# Side-chain replacements in a minibinder against a DUF5067 protein

The target is a DUF5067 domain-containing protein from Fructilactobacillus.

Target sequence: MKKQIILGLAAVATLSLAGCSSSKQSQSKLKSATTSKTSQQPSFRNNVAQLNDKTIRIKGVKTIKQPNESSPSMVAFIYQVTNKSNHSMTPMDAWNANMKVMQNKQKLDQTEFSDDSLPSNPNENIAKGQTVKSSVVYKLNNTKDPISINASQGINQNAIDPNSNQQIDGTDVGTQTFAISQ

Starting binder sequence: KEPPFPLYLIPDKDHSGMYEISIDLKKYGFTREEMIKVFKKVLKENGKTDYFFSFDDDREIAYAFADQN

Modelled complex:
């Protein structure tokens, strides 16, 4: 029987901290030290973007090969958005405001693609505390290079760079890279 | 090349309905490509067909994620 344990070096202590510590208030003292329960430090780790006003979880990455193609031309990301704020939002607006998707340092173009295996709720309203699942599809520039996603707060959409008088992107919270060969 | 310890799929607390494997690439001296091969072997041994691989560039961690269903 195979046990489902992350790696032997961290298998005992680190997994216990991630699993048991978050279920026991004694280890959540670092989280309780913030007490506000707003994200103390926004992050993009373990394919979860923890932002001040929302959480975006990446649940799937699927390459798409159309019937007449020899190789995939698109990639879909399946994601969930949880609204932590008092403001309404939709999955697509949340994704676009916070997630920059690149391949080989080039921003990928979104494209429309429908399939029964891809949830599609891009314009569904997400009330505070609710979670909605959707998907987004990008055209690939090539079939081999990994895709990087950089997450930002995006909440600074109204912020203006005093030197250029242009809108400032939100604070960068990290990058996750995705292999597209399966 | 194989890791010196077994790898297991762990229920992912942050992604309800998913299993995860994670490993520190630098600490164990794996490239991303080498670790993907190991992950595929583990996933195949566990009968998983719906999965993806990701990497945390800043922390040099490799991940495999698979649907529990």
């Amino acid at each position: 029987m195979k046990k489902q344990i992350i790696l032997g070096l961290a298998a005992v202590a680190t997994l216990s901290l991630a699993g048991c510590s978050s279920s026991k208030q004694s280890q959540s003292k670092l989280k309780s030290a913030t007490t506000s329960k707003t994200s103390q430090q926004p992050s993009f780790r373990n394919n979860v973007a923890q932002l001040n006003d929302k959480t975006i979880r990446i649940k799937g990455v699927k390459t798409i090969k159309q019937p007449n193609e020899s190789s995939p031309s698109m990639v879909a990301f399946i994601y969930q958005v949880t609204n932590k704020s008092n403001h309404s939002m939709t999955p697509m607006d949340a994704w676009n405001a916070n997630m920059k998707v690149m391949q080989n340092k080039q921003k990928l173009d979104q494209t429309e693609f429908s399939d029964d295996s891809l949830p599609s709720n891009p314009n569904e309203n997400i009330a505070k505390g609710q979670t909605v699942k959707s998907s987004v599809v990008y055209k690939l520039n090539n079939t081999k290079d990994p895709i990087s996603i950089n997450a930002s707060q995006g909440i600074n959409q109204n912020a203006i760079d005093p030197n250029s008088n242009q809108q400032i992107d939100g604070t960068d919270v990290g990058t996750q890279t995705f292999a597209i060969s399966q | 090349k194989e890791p010196p310890f077994p790898l297991y799929l762990i229920p992912d607390k942050d992604h309800s309905g998913m299993y995860e494997i994670s490993i520190d690439l630098k600490k164990y001296g794996f490239t991303r490509e080498e670790m993907i091969k190991v992950f595929k072997k583990v996933l195949k041994e566990n009968g998983k067909t719906d999965y993806f691989f990701s990497f945390d560039d800043d922390r040099e961690i490799a991940y495999a994620f698979a649907d529990q269903n």

All structures and changes in binding described here are computed predictions, not experimental observations.

1. D56->N removes the charge from an aspartate in the binder's second strand that lies against target Q176 and hydrogen-bonds to it. The replacement is predicted to be very harmful. The asparagine only grazes target N46, T175 and Q176, the binder shifts, and its D57 loses a hydrogen bond to target T177. Since the size hardly changes, the carboxylate itself probably matters.

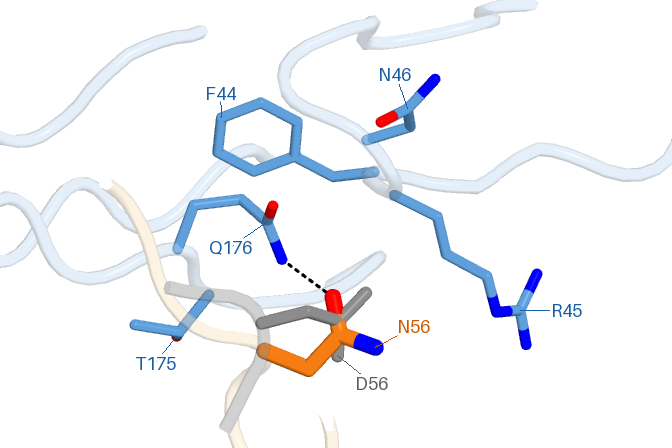
D56->N near target N46, T175 and Q176, with the old side chain in gray, the new one in orange and target residues in blue. These views use one predicted model apiece and draw its polar contacts as dashes; only those that persist from model to model count as bonds in the text.

2. D56->L exchanges the same partner of target Q176 for a hydrocarbon side chain. The prediction is again very harmful, and no reliable binding arrangement emerges. Leucine branches much as aspartate does but has neither charge nor polar groups, suggesting that shape alone is insufficient here. The parent sequence keeps D56.

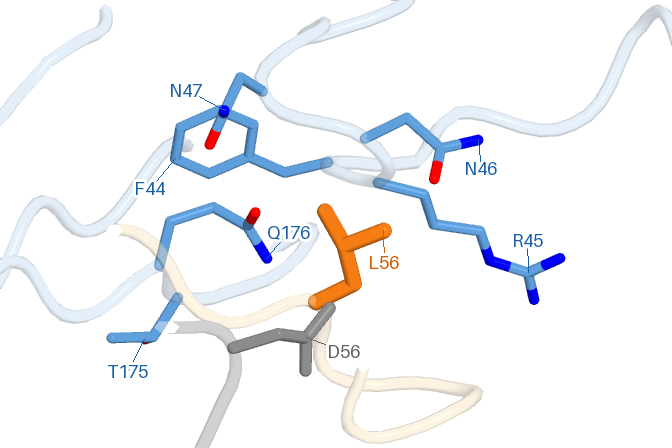
D56->L with target R45, N46, N47 and Q176.

3. S22->T/D50->L alters a first-strand serine with no lasting target contact and a loop aspartate that brushes target K62. Together they are predicted to be strongly harmful. Neither new residue engages the target, and binder S16 and M18 let go of target K59 as the complex rearranges. Losing an acid near a lysine may contribute, but the two effects cannot be separated.

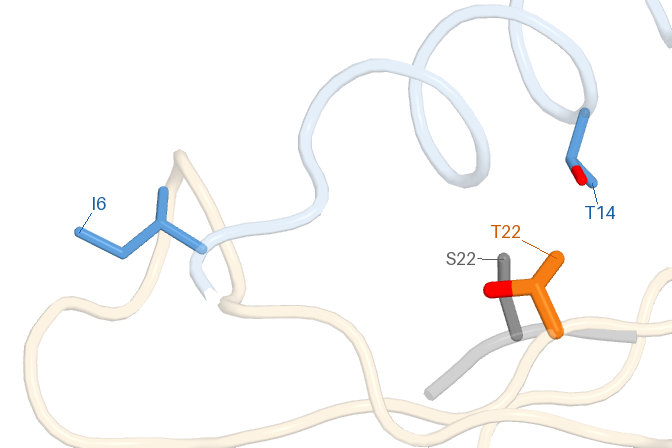
S22->T with target I6 and T14.

4. I10->D/P11->D puts two acids in a binder loop where the isoleucine rests on target I6 and the proline has no regular partner. This variant is predicted to be harmless, though no better than the parent sequence. Binder D10 makes no stable contact, D11 just reaches target K3, and H15 changes partners. The hydrophobic contact with target I6 appears dispensable.

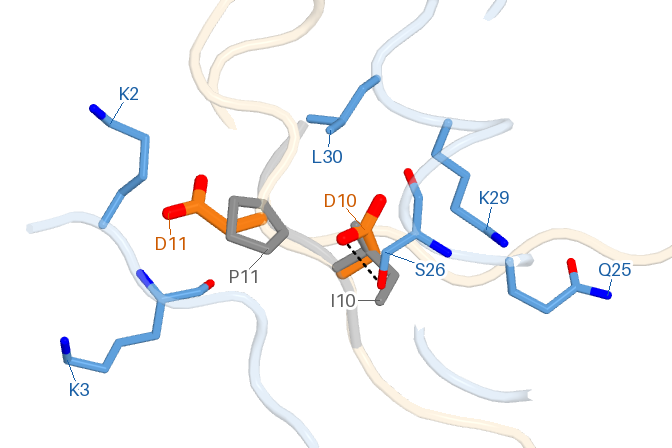
I10->D/P11->D near target K2 and K3, with the old binder overlaid on the new pose.

5. E20->Y replaces a first-strand glutamate that hydrogen-bonds to target N46. Predicted binding is essentially unchanged, and the parent sequence stays as it is. The binder shifts and the tyrosine finds no consistent partner, so the glutamate's hydrogen bond probably adds little.

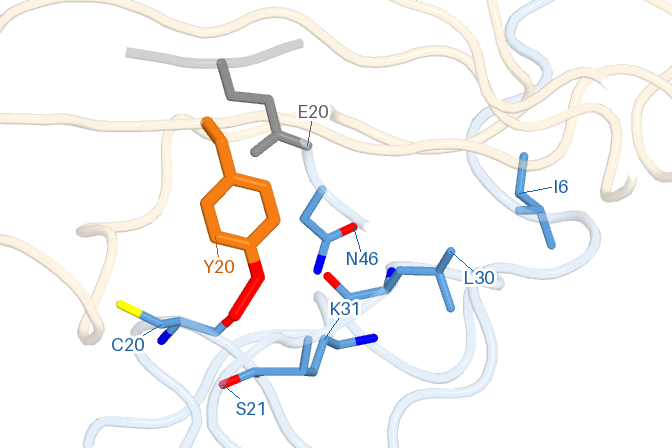
E20->Y with target I6, L30, K31 and N46.

6. I10->F enlarges the binder loop residue that touches target I6. The change is predicted to be neutral and is not kept. In the shifted complex, the ring lies against target V12. An aromatic residue does about as well here as the earlier acidic pair, implying that little depends on this side chain.

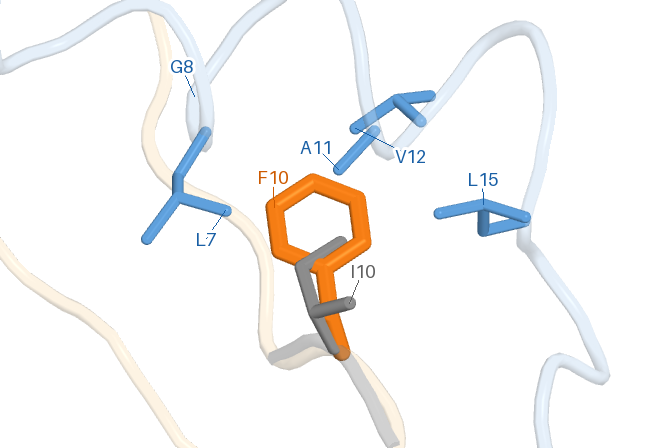
I10->F near target A11, V12 and L15, with the old binder overlaid on the new pose.

7. R32->L takes a positive charge from the binder's first helix, where the arginine skims target T177. A harmful effect is predicted. Leucine has no lasting target contact, and the binder settles differently: its D12 and D14 form salt bridges with target R57, while its H15 loses target N47 and the backbone of I58. The arginine's faint contact does not readily explain the cost.

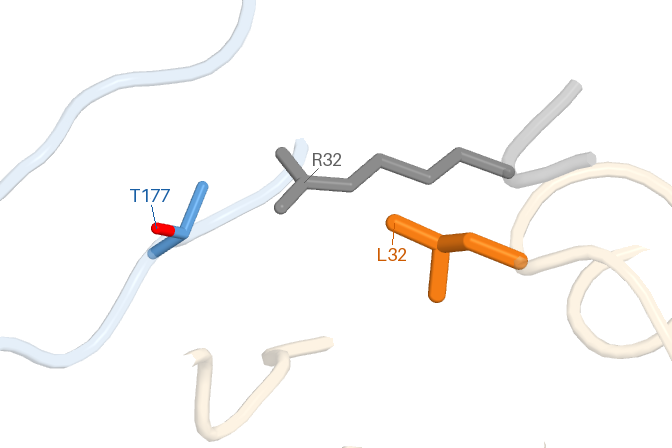
R32->L with target T177.

8. Y8->R introduces a positive charge at a binder loop position with no persistent target contact. It is predicted to be harmless but brings no gain. Although the binder moves, the arginine also finds no partner, which likely accounts for the indifference. The starting design remains the parent sequence.

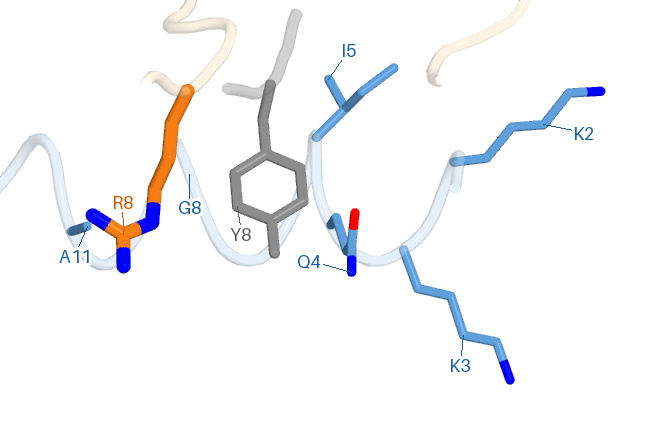
Y8->R with target K2, K3, Q4 and I5.

9. F65->H changes a third-strand phenylalanine that sits against target N46 and N47. The replacement is predicted to be helpful and enters the parent sequence. Histidine hydrogen-bonds to both asparagines, and binder F53 now leans on target A179. An imidazole keeps a flat ring while offering polar nitrogens, which plausibly suits these amides better than a phenyl group does.

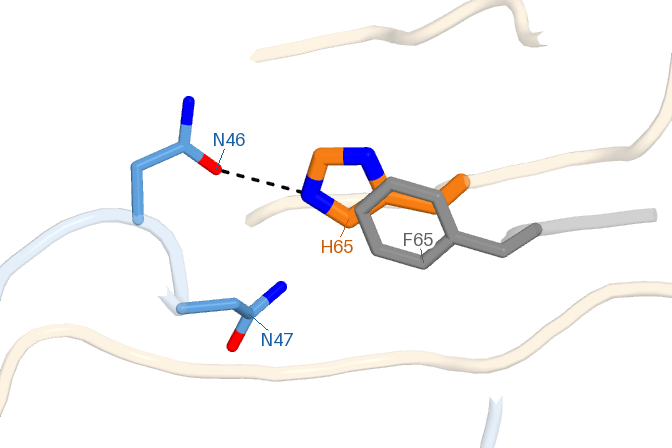
F65->H with target N46 and N47.

10. F53->I alters a second-strand residue that touches target A179 and pairs with it backbone to backbone. This too is predicted to be helpful and is carried forward. Isoleucine preserves both interactions, while in the binder's helix I36 reaches target A179 and K40 hydrogen-bonds to the backbone of target S181. The smaller, beta-branched side chain may favor the strand conformation and let the helix approach.

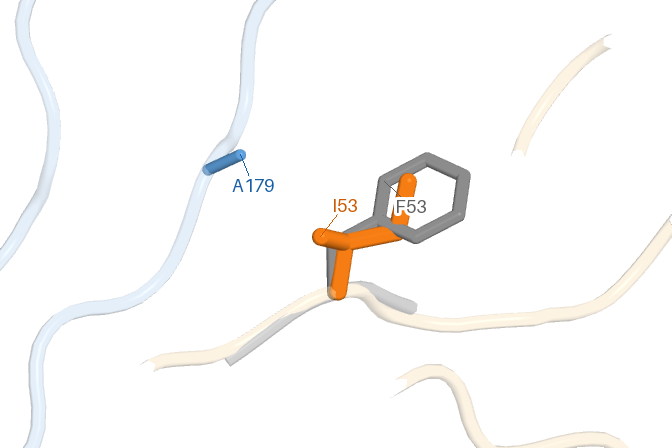
F53->I with target A179.

11. M18->E places an acid where a first-strand methionine lies along target K59. The variant is predicted to be harmful. A salt bridge to that lysine does form, but the binder shifts, its D14 losing a backbone hydrogen bond to target R57 and its H15 losing target N46. The ion pair may not repay the cost of dehydrating the charges and giving up the methionine's packing.

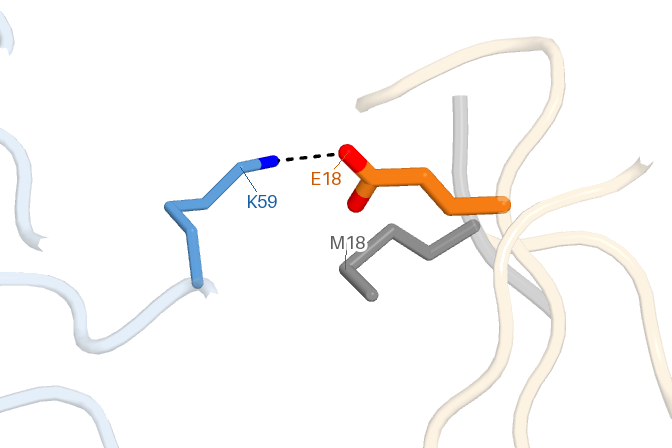
M18->E near target K59, with the old binder overlaid on the new pose.

12. S54->D replaces a second-strand serine that hydrogen-bonds to target N47 and nestles against target F178. Predicted binding suffers. Aspartate keeps both contacts, but binder D58 loses a salt bridge with target R45, and binder H15 a hydrogen bond to the backbone of target N46. A larger, charged group beside an aromatic ring is a plausible liability.

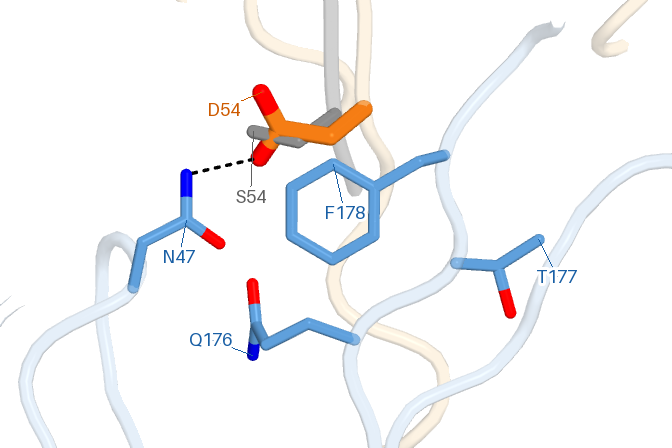
S54->D with target N47, Q176, T177 and F178.

13. Y63->L trims a third-strand tyrosine that rests on target N46. The replacement is predicted to be harmless, without benefit, and is not retained. Leucine covers the same asparagine, so the ring seems unnecessary. The bonds from binder H15 and D58 lost in the preceding variant vanish here too, along with the hydrogen bond from binder D56 to target Q176, suggesting that none is decisive alone.

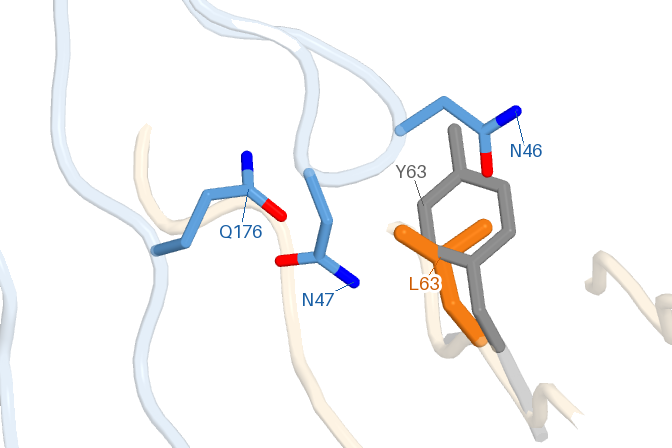
Y63->L with target N46, N47 and Q176.

14. P3->L/E20->F changes a binder loop proline without a regular target partner and the glutamate bonded to target N46. The pair is predicted to be helpful, and both join the parent sequence. Binder L3 stays unengaged, whereas F20 settles against target N46. That packing may be the reason, but neither replacement is tested alone, and the similar tyrosine at position 20 brings no gain in the starting design.

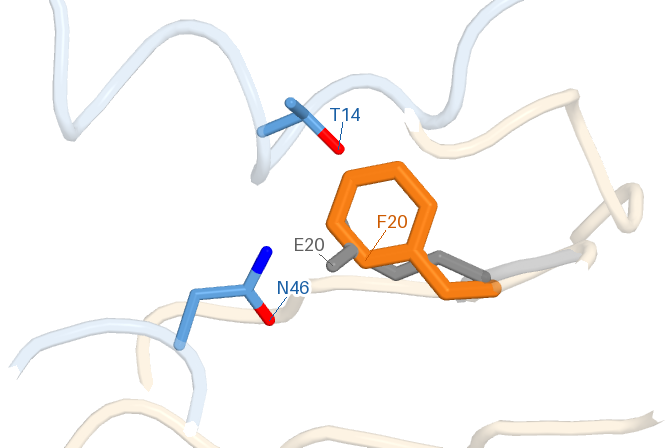
E20->F near target T14 and N46, with the old binder overlaid on the new pose.

15. F55->Y adds a hydroxyl to a second-strand residue whose backbone pairs with that of target T177. The addition is predicted to be harmful. Tyrosine keeps the pairing and also presses against T177, but binder D57 loses its packing and backbone hydrogen bond with target T175. Accommodating the hydroxyl may loosen the end of the paired strands.

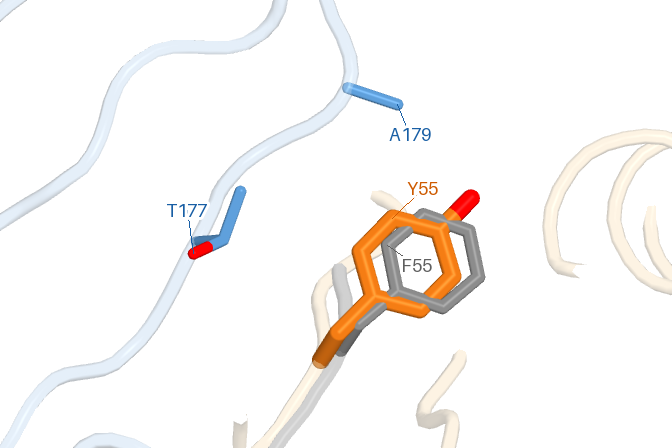
F55->Y with target T177 and A179.

16. H15->P/R32->Q replaces a binder loop histidine that touches target N46 and N47 and hydrogen-bonds to the backbone of target I58, along with the arginine near target T177. The predicted result is severely harmful. Neither new residue holds a target contact, and binder D12 and D14 trade hydrogen bonds with target N46 for salt bridges with target R57. Proline, rigid and unable to donate a hydrogen bond, probably disrupts the loop, although the earlier cost of replacing R32 suggests that both changes could contribute.

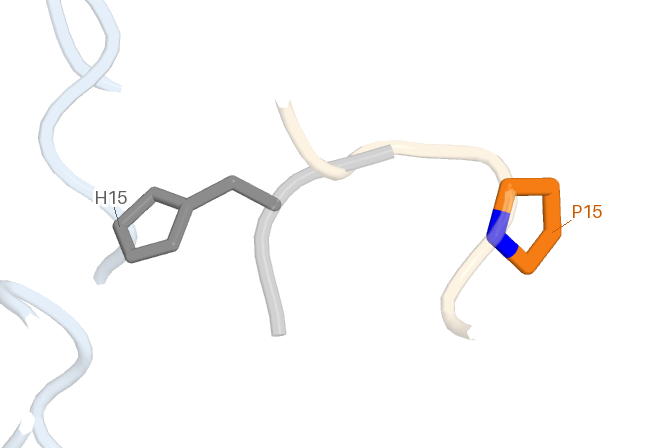
H15->P, with the old binder overlaid on the new pose and no target residue near enough to draw.

17. I53->F restores the original ring where the binder's isoleucine touches target A179 and pairs with its backbone. Reversal is predicted to be very harmful. The backbone pairing survives, but the packing on A179 goes, as do hydrogen bonds from binder K40 to target S181 and from binder D14 to target N46. Both directions of this exchange suggest that the more compact side chain fits better.

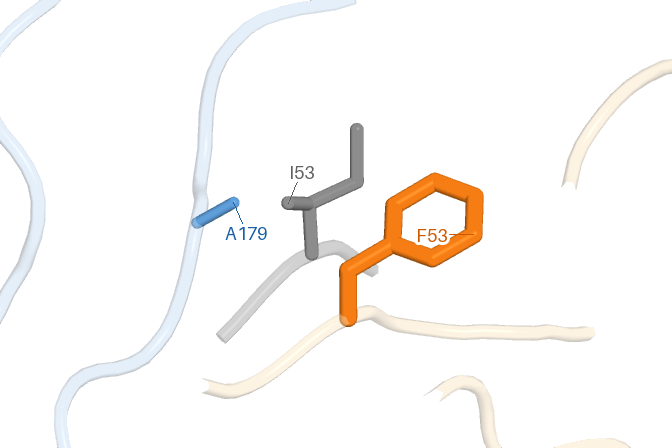
I53->F with target A179.

The best design is variant 14, which carries P3->L/E20->F/F53->I/F65->H. It is predicted to bind far better than the starting design, and its interface is modelled with confidence.

Final binder sequence: KELPFPLYLIPDKDHSGMYFISIDLKKYGFTREEMIKVFKKVLKENGKTDYFISFDDDREIAYAHADQN

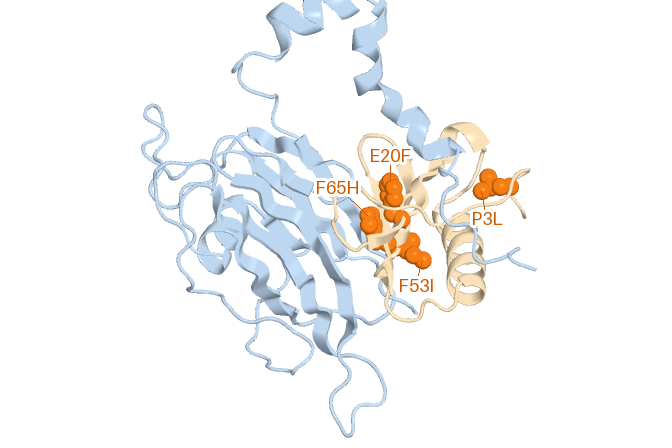
The final complex, with the target in pale blue, the binder in pale orange and side chains that differ from the start as orange spheres.

The predictions favor a binder whose residues 53, 55 and 57 pair through their backbones with target A179, T177 and T175. Along this stretch they prefer compact isoleucine at 53, small, neutral serine at 54, phenylalanine at 55 and aspartate at 56. Binder F52, never varied, covers target K59, G60, V61 and F178.

Around target N46 and N47, the favored binder mixes polar rings with nonpolar packing: histidine at 65 and probably at 15, tyrosine or leucine at 63, and phenylalanine at 20, supported only in combination with leucine at 3. Against target K59, methionine at binder position 18 is preferred to glutamate. Binder positions 8 and 10 appear tolerant.

The predictions argue against removing the acid at binder position 56, adding one at 18 or 54, enlarging 53 or 55, or exchanging R32 for leucine. They also disfavor the pairs S22->T/D50->L and H15->P/R32->Q. Several disfavored variants gain salt bridges to target R57 or K59, so a new ion pair there is a poor guide to predicted binding.